# Side-chain changes in a minibinder against a RelE/ParE family toxin

The surface that the binder covers spans a helix, several strands and the adjoining loops of a type II toxin-antitoxin RelE/ParE family toxin from Alphaproteobacteria. It is rich in arginine, with nonpolar and small polar side chains in between. The binder is a helical miniprotein of 64 residues.

Target sequence: MTRALKFRPAARRNVKRLAVFLGEAPESIADALIRKLENETDRLRRTPFIGRPLRDTPLREWITRYGRSAYVIRYTVSDKAVTIVRLWHGKENRPR

Starting binder sequence: MTNDEKIDLVEKIVKKAFKKAGIKDIPEEYDELEDDILILALKGEITPKTIEKQKKMVEKALKQ

Predicted complex (target, then binder):
Amino acid sequence: MTRALKFRPAARRNVKRLAVFLGEAPESIADALIRKLENETDRLRRTPFIGRPLRDTPLREWITRYGRSAYVIRYTVSDKAVTIVRLWHGKENRPR
Amino acid sequence: MTNDEKIDLVEKIVKKAFKKAGIKDIPEEYDELEDDILILALKGEITPKTIEKQKKMVEKALKQ
Repeated sequence: MTRALKFRPAARRNVKRLAVFLGEAPESIADALIRKLENETDRLRRTPFIGRPLRDTPLREWITRYGRSAYVIRYTVSDKAVTIVRLWHGKENRPR
Repeated sequence: MTNDEKIDLVEKIVKKAFKKAGIKDIPEEYDELEDDILILALKGEITPKTIEKQKKMVEKALKQ
């Protein structure tokens, strides 16, 4: 059995704002992005420790890329759940 | 307190502070403020002092 996937209120607001943004994008791009994010959150449920720990907190971040954009999934892990705390659109790919 | 309980409490405090100001749907411009409050709460213990600080951080942001 895998952990449950939970979304906190802030994450739900982030998804709502993303949905509004995607309503202005070409449908094929919007569909691909939604599917990508669904796959990434489901992947975190199964392999929750792939995200990078955020400093001295219990938070982790998984960064995924789609096109020229980065999307950040911030979450916590417990024995029973992966809790998505934030999900947001990065402004641009960061050079490194 | 567990990390989930801390997160739940912080979100309730923040939501209540915005609701007191008449804001039910928190605008995107406050996303970083919410993150700052949450990160601070998760680094330590939740006390009456930290709760008051969280409320004041929201109140200060709304006066701008």

All structures and binding outcomes described here come from computation, and none has been measured. Each step changes the current lead, initially the starting binder, and is compared with it.

## 1. Proline 27 to valine

The binder carrying proline 27 to valine is predicted to underperform the current lead. Pro27, in the loop between the first two helices, only grazes target Arg17, and the variant cannot be placed reliably on the target. Proline may help by restraining the loop, and it stays.

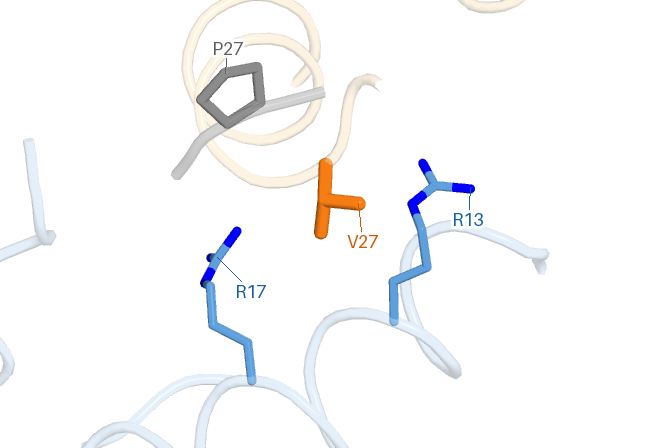
Proline 27 to valine near target Arg13 and Arg17, with the old side chain gray, the new one orange and target residues blue. Only one of the repeated predictions is pictured each time, with dashes for its possible hydrogen bonds; only those that persist from model to model count as bonds in the text.

## 2. Glutamate 11 to aspartate

Changing glutamate 11 to aspartate is expected to tighten binding. Both of these first-helix side chains rest against target Arg8 and Pro9, but aspartate adds a salt bridge to Arg8, while binder Asp8 loses its own. Binder Leu38 and Ile39 gain packing on target Arg8 and Leu59, respectively. The shorter acid may allow a closer fit, and it is carried forward.

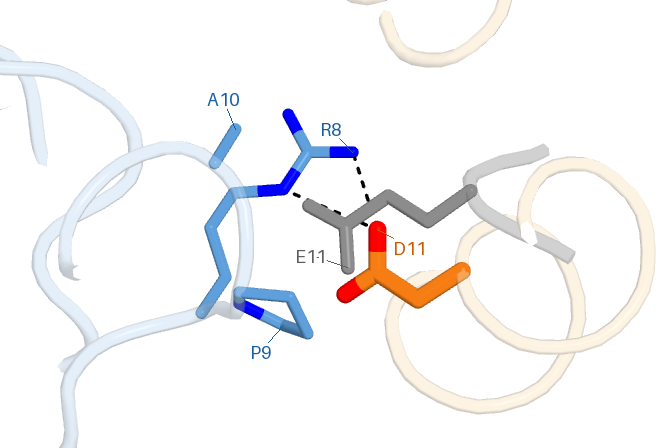
Glutamate 11 to aspartate beside target Arg8, Pro9 and Ala10.

## 3. Aspartate 35 to glutamate

In the aspartate 35 to glutamate variant, the modelled interaction is strengthened. From the second helix, Asp35 forms salt bridges with target Arg74 and Arg86. Glutamate keeps these, adds a bridge to target Arg96 and gains packing on Leu59 and Arg74. Its extra methylene plausibly supplies both reach and nonpolar surface. Binder Asp31 meanwhile moves its bridge from target Arg86 to Arg13. This variant becomes the current lead.

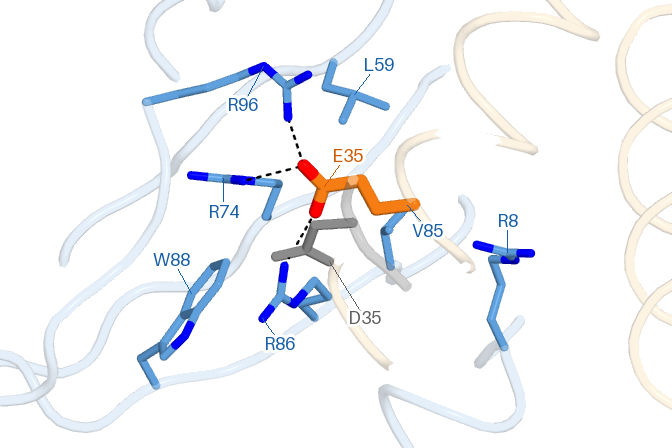
Aspartate 35 to glutamate among target Leu59, Arg74, Arg86 and Arg96.

## 4. Aspartate 8 to glutamate and glutamate 32 to aspartate

Together, aspartate 8 to glutamate and glutamate 32 to aspartate appear inconsequential for predicted binding. In the first helix, Glu8 turns a marginal contact with target Lys6 into a salt bridge. In the second, Asp32 retains packing on target Pro95 and gains a bridge to Arg86. Such pairs may barely repay the cost of displacing water. Neither change is kept.

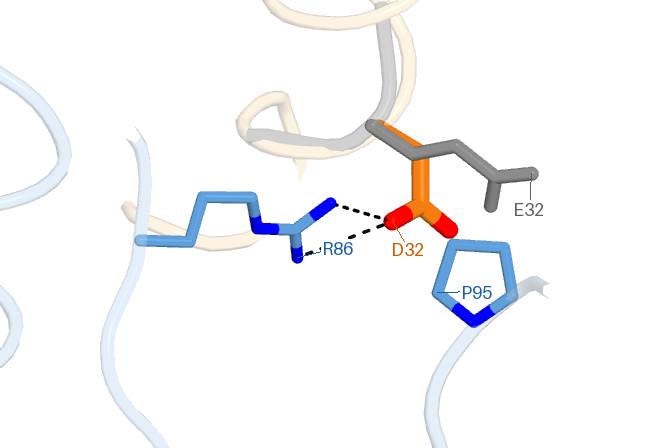
Glutamate 32 to aspartate near target Arg86 and Pro95.

## 5. Aspartate 4 to phenylalanine

With aspartate 4 to phenylalanine, the binder is predicted to rank below the current lead. Asp4, early in the first helix, hydrogen-bonds to target Ser78, whereas the ring lies against target Lys6 and Ala81. Binder Asp31 also loses its bridge to target Arg13. The new packing apparently fails to replace these polar contacts, so Asp4 remains.

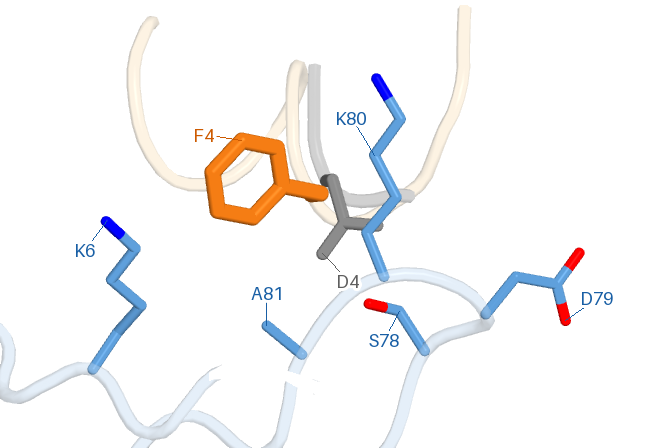
Aspartate 4 to phenylalanine near target Lys6, Ser78 and Ala81.

## 6. Aspartate 4 to serine and lysine 43 to histidine

Taken as a pair, aspartate 4 to serine and lysine 43 to histidine appear to disfavor binding in the model. Position 4 switches its hydrogen bond from target Ser78 to Lys6. Lys43, in the second helix, hydrogen-bonds to the backbone of target Asp56, while histidine finds no lasting partner. The bridge from binder Asp31 to target Arg13 again disappears. Either change could be responsible, and both are dropped.

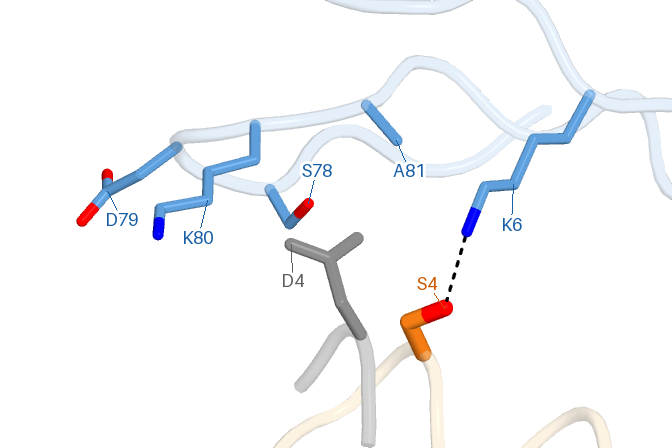
Aspartate 4 to serine near target Lys6 and Ser78.

## 7. Isoleucine 7 to glutamine

The binder carrying isoleucine 7 to glutamine falls short of the current lead in predicted binding. Ile7, in the first helix, lies against target Arg8 and Thr83. Glutamine keeps the Thr83 contact and adds a hydrogen bond there, but leaves Arg8. Despite gains elsewhere, binder Asp4 and Ile26 lose their hydrogen bonds to target Ser78 and Arg13. The site seems to prefer a branched nonpolar group, and Ile7 is retained.

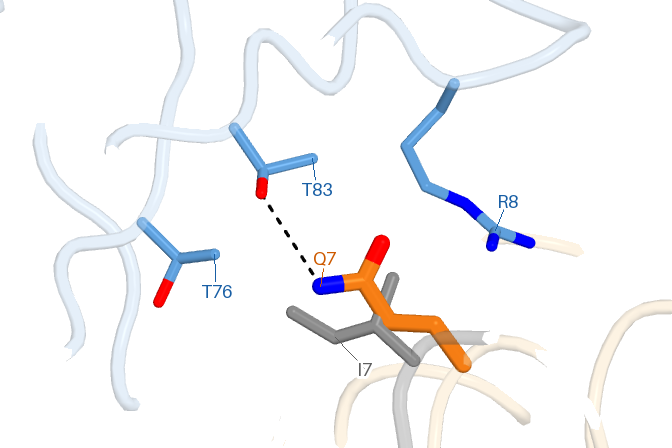
Isoleucine 7 to glutamine beside target Arg8, Thr76 and Thr83.

## 8. Asparagine 3 to aspartate and isoleucine 39 to valine

Asparagine 3 to aspartate with isoleucine 39 to valine is expected to leave the binder more tightly bound. Position 3 still only brushes target Ser78, and position 39, in the second helix, still meets target Thr57, Pro58 and Leu59. Target Arg17 trades a bridge with binder Glu28 for one with Asp25 and a hydrogen bond to the Ile26 backbone, while binder Asp31 loses its bridge to target Arg13. Added negative charge or a smaller side chain might help, but their effects cannot be separated. Both are carried forward.

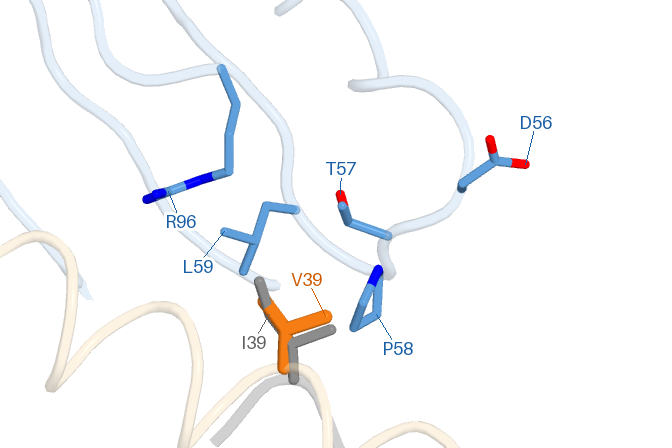
Isoleucine 39 to valine against target Thr57, Pro58 and Leu59.

## 9. Aspartate 11 to methionine and glutamate 35 to leucine

In the variant combining aspartate 11 to methionine and glutamate 35 to leucine, the computed interaction is greatly weakened. No dependable bound arrangement emerges. Nonpolar side chains cannot reproduce the bridges from Asp11 to target Arg8 or from Glu35 to target Arg74, Arg86 and Arg96. This probably explains the loss, although each change's share is unknown. Both acids stay.

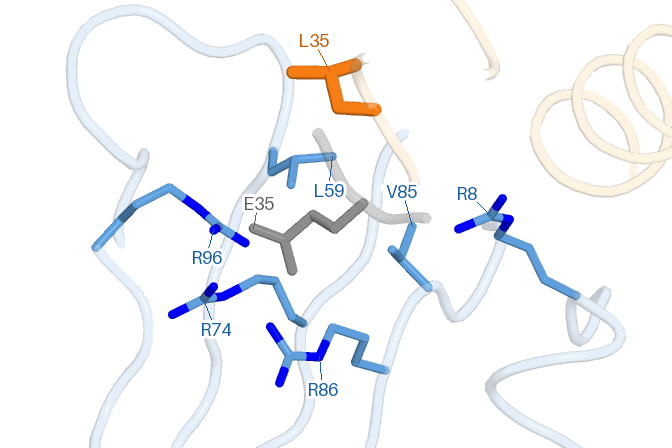
Glutamate 35 to leucine, with the variant laid onto the earlier design's pose, near target Arg74, Arg86 and Arg96.

## 10. Lysine 43 to glycine

Lysine 43 to glycine appears detrimental to predicted binding. As with histidine, the hydrogen bond to the backbone of target Asp56 disappears, suggesting that a long donor is needed to reach it. Glycine may also loosen the end of the helix. The current lead stands.

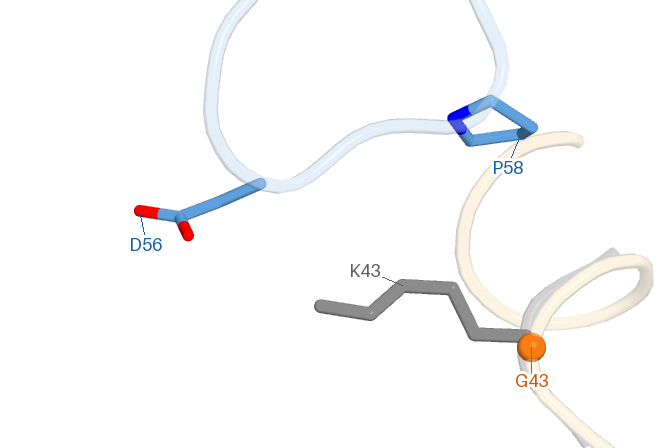
Lysine 43 to glycine near target Asp56 and Pro58.

## 11. Isoleucine 7 to serine

With isoleucine 7 to serine, the binder ranks far below the current lead in computed binding. Serine hydrogen-bonds to target Arg8 but gives up the packing on Thr83. New bridges from binder Asp31 and Glu34 to target Arg13 and Arg8 do not compensate. Together with the glutamine result, this suggests a need for nonpolar bulk, and Ile7 stays.

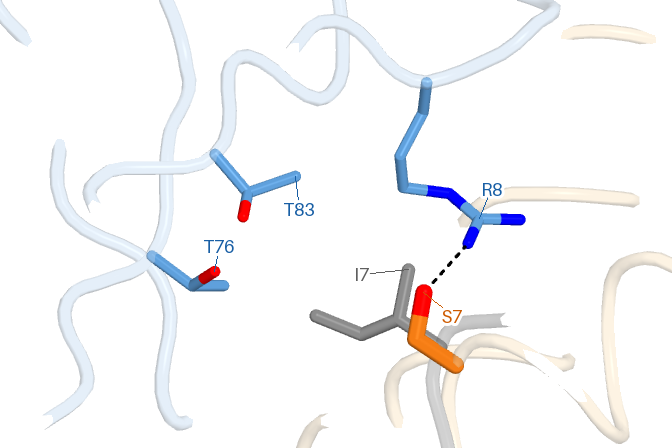
Isoleucine 7 to serine beside target Arg8, Thr76 and Thr83.

## 12. Lysine 16 to aspartate

Taken on its own, changing the binder's lysine 16 to aspartate is predicted to disfavor binding. Neither side chain touches the target consistently, so contacts do not explain the result. Aspartate, a poor helix former, may destabilize the first helix. The change is discarded.

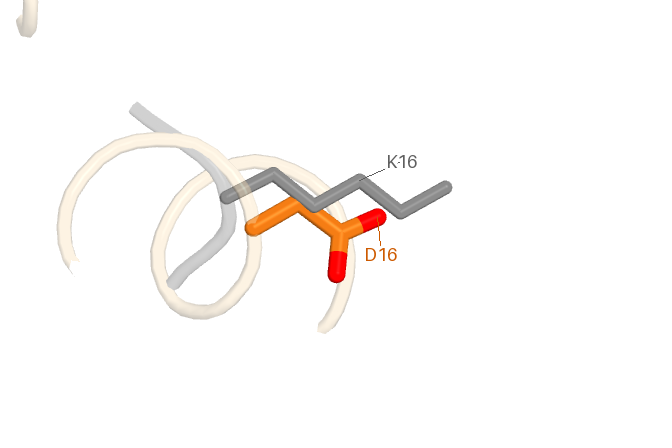
Binder lysine 16 to aspartate, with no target residue close enough to draw.

## 13. Proline 27 to aspartate and aspartate 31 to glycine

The binder carrying proline 27 to aspartate and aspartate 31 to glycine is predicted to underperform the current lead by a wide margin. Asp31 hydrogen-bonds to target Asn14 and rests on Arg86, whereas glycine makes only glancing contacts, and Asp27 has no stable partner. Binder Asp11 also loses its hold on target Arg8 and Pro9. Lost contacts and a more flexible loop and helix may all contribute. Neither change is kept.

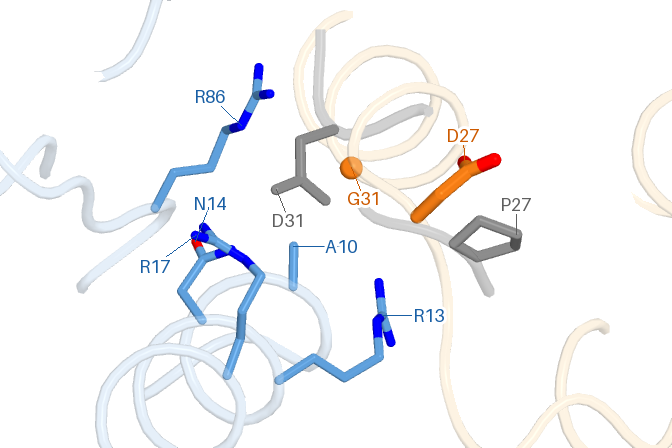
Aspartate 31 to glycine and proline 27 to aspartate near target Arg13, Asn14, Arg17 and Arg86.

## 14. Aspartate 36 to tryptophan

Aspartate 36 to tryptophan is expected to loosen binding. This second-helix position makes no persistent target contact before or after, leaving the result unexplained by contacts. Removing negative charge near a basic surface is one possible cost. Asp36 remains.

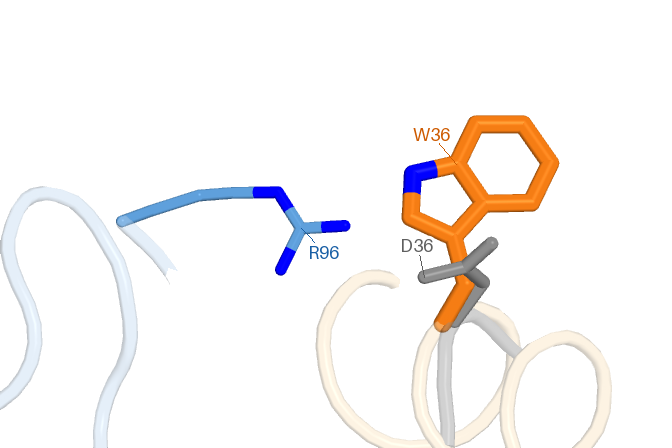
Aspartate 36 to tryptophan with target Arg96.

## 15. Leucine 38 to phenylalanine

In the leucine 38 to phenylalanine variant, the modelled interaction is much weaker. Leu38, in the second helix, sits against target Arg8 and Val85, and the ring additionally reaches Leu59 and Thr76. However, binder Asp25 and Ile26 lose their bonds to target Arg17, and binder Asp31 its packing on target Arg86. The ring may wedge the binder out of position, so leucine is retained.

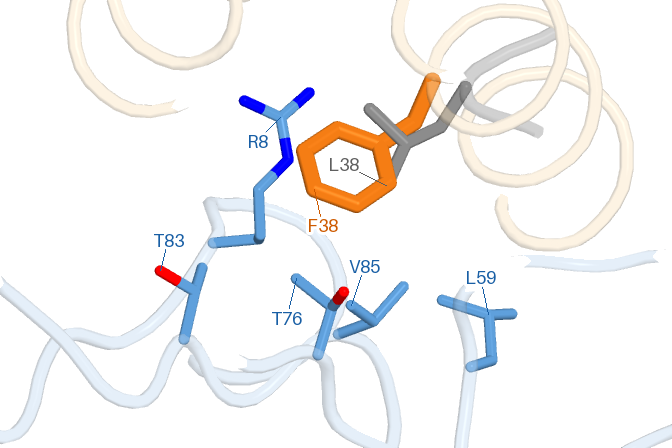
Leucine 38 to phenylalanine among target Arg8, Leu59, Thr76 and Val85.

## 16. Glutamate 28 to histidine

Glutamate 28 to histidine appears to matter little for predicted binding. Either side chain, at the start of the second helix, leans on target Arg17. The contacts of binder Asp25, Ile26 and Asp31 lost in the previous step are lost here too, so those losses alone are unlikely to explain the phenylalanine result. The current lead is unchanged.

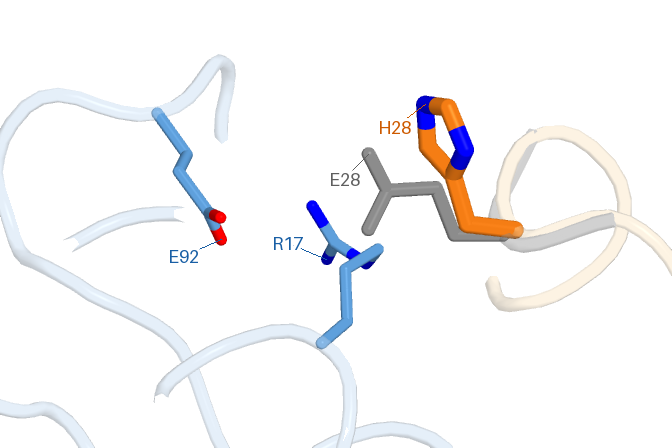
Glutamate 28 to histidine near target Arg17 and Glu92.

## The final design and the target's preferences

The best design is that of step 8, which carries Asp3, Asp11, Glu35 and Val39. It is predicted to bind far better than the starting binder, with a confidently modelled interface.

Final binder sequence: MTDDEKIDLVDKIVKKAFKKAGIKDIPEEYDELEEDILVLALKGEITPKTIEKQKKMVEKALKQ

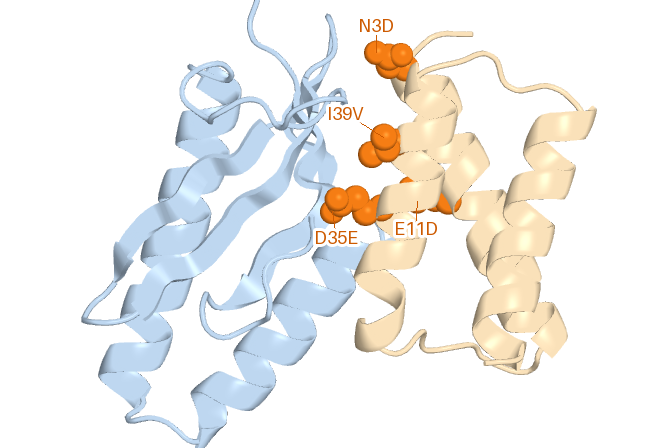
The final complex, with the target pale blue, the binder pale orange and side chains that differ from the start as orange spheres.

The predictions favor acids whose length suits the target's arginines: aspartate at binder position 11 for Arg8, and glutamate at 35 for Arg74, Arg86 and Arg96. They also favor medium-sized aliphatic side chains, with Ile7 on target Thr83 and Leu38 on target Arg8 and Val85. Binder Val39 and Leu42 extend this packing to target Pro58, though neither is tested alone. At the edges, binder Asp4 and Lys43 supply hydrogen bonds, while Pro27 and, less certainly, Asp31 seem worth preserving.

The predictions disfavor polar residues at binder position 7, phenylalanine at 4 or 38, and replacing the acids at 11 and 35 together with nonpolar groups. Even binder Lys16 and Asp36, which lack steady target contacts, cannot be replaced freely. Overall, they favor fit of charge and size over simply adding contacts.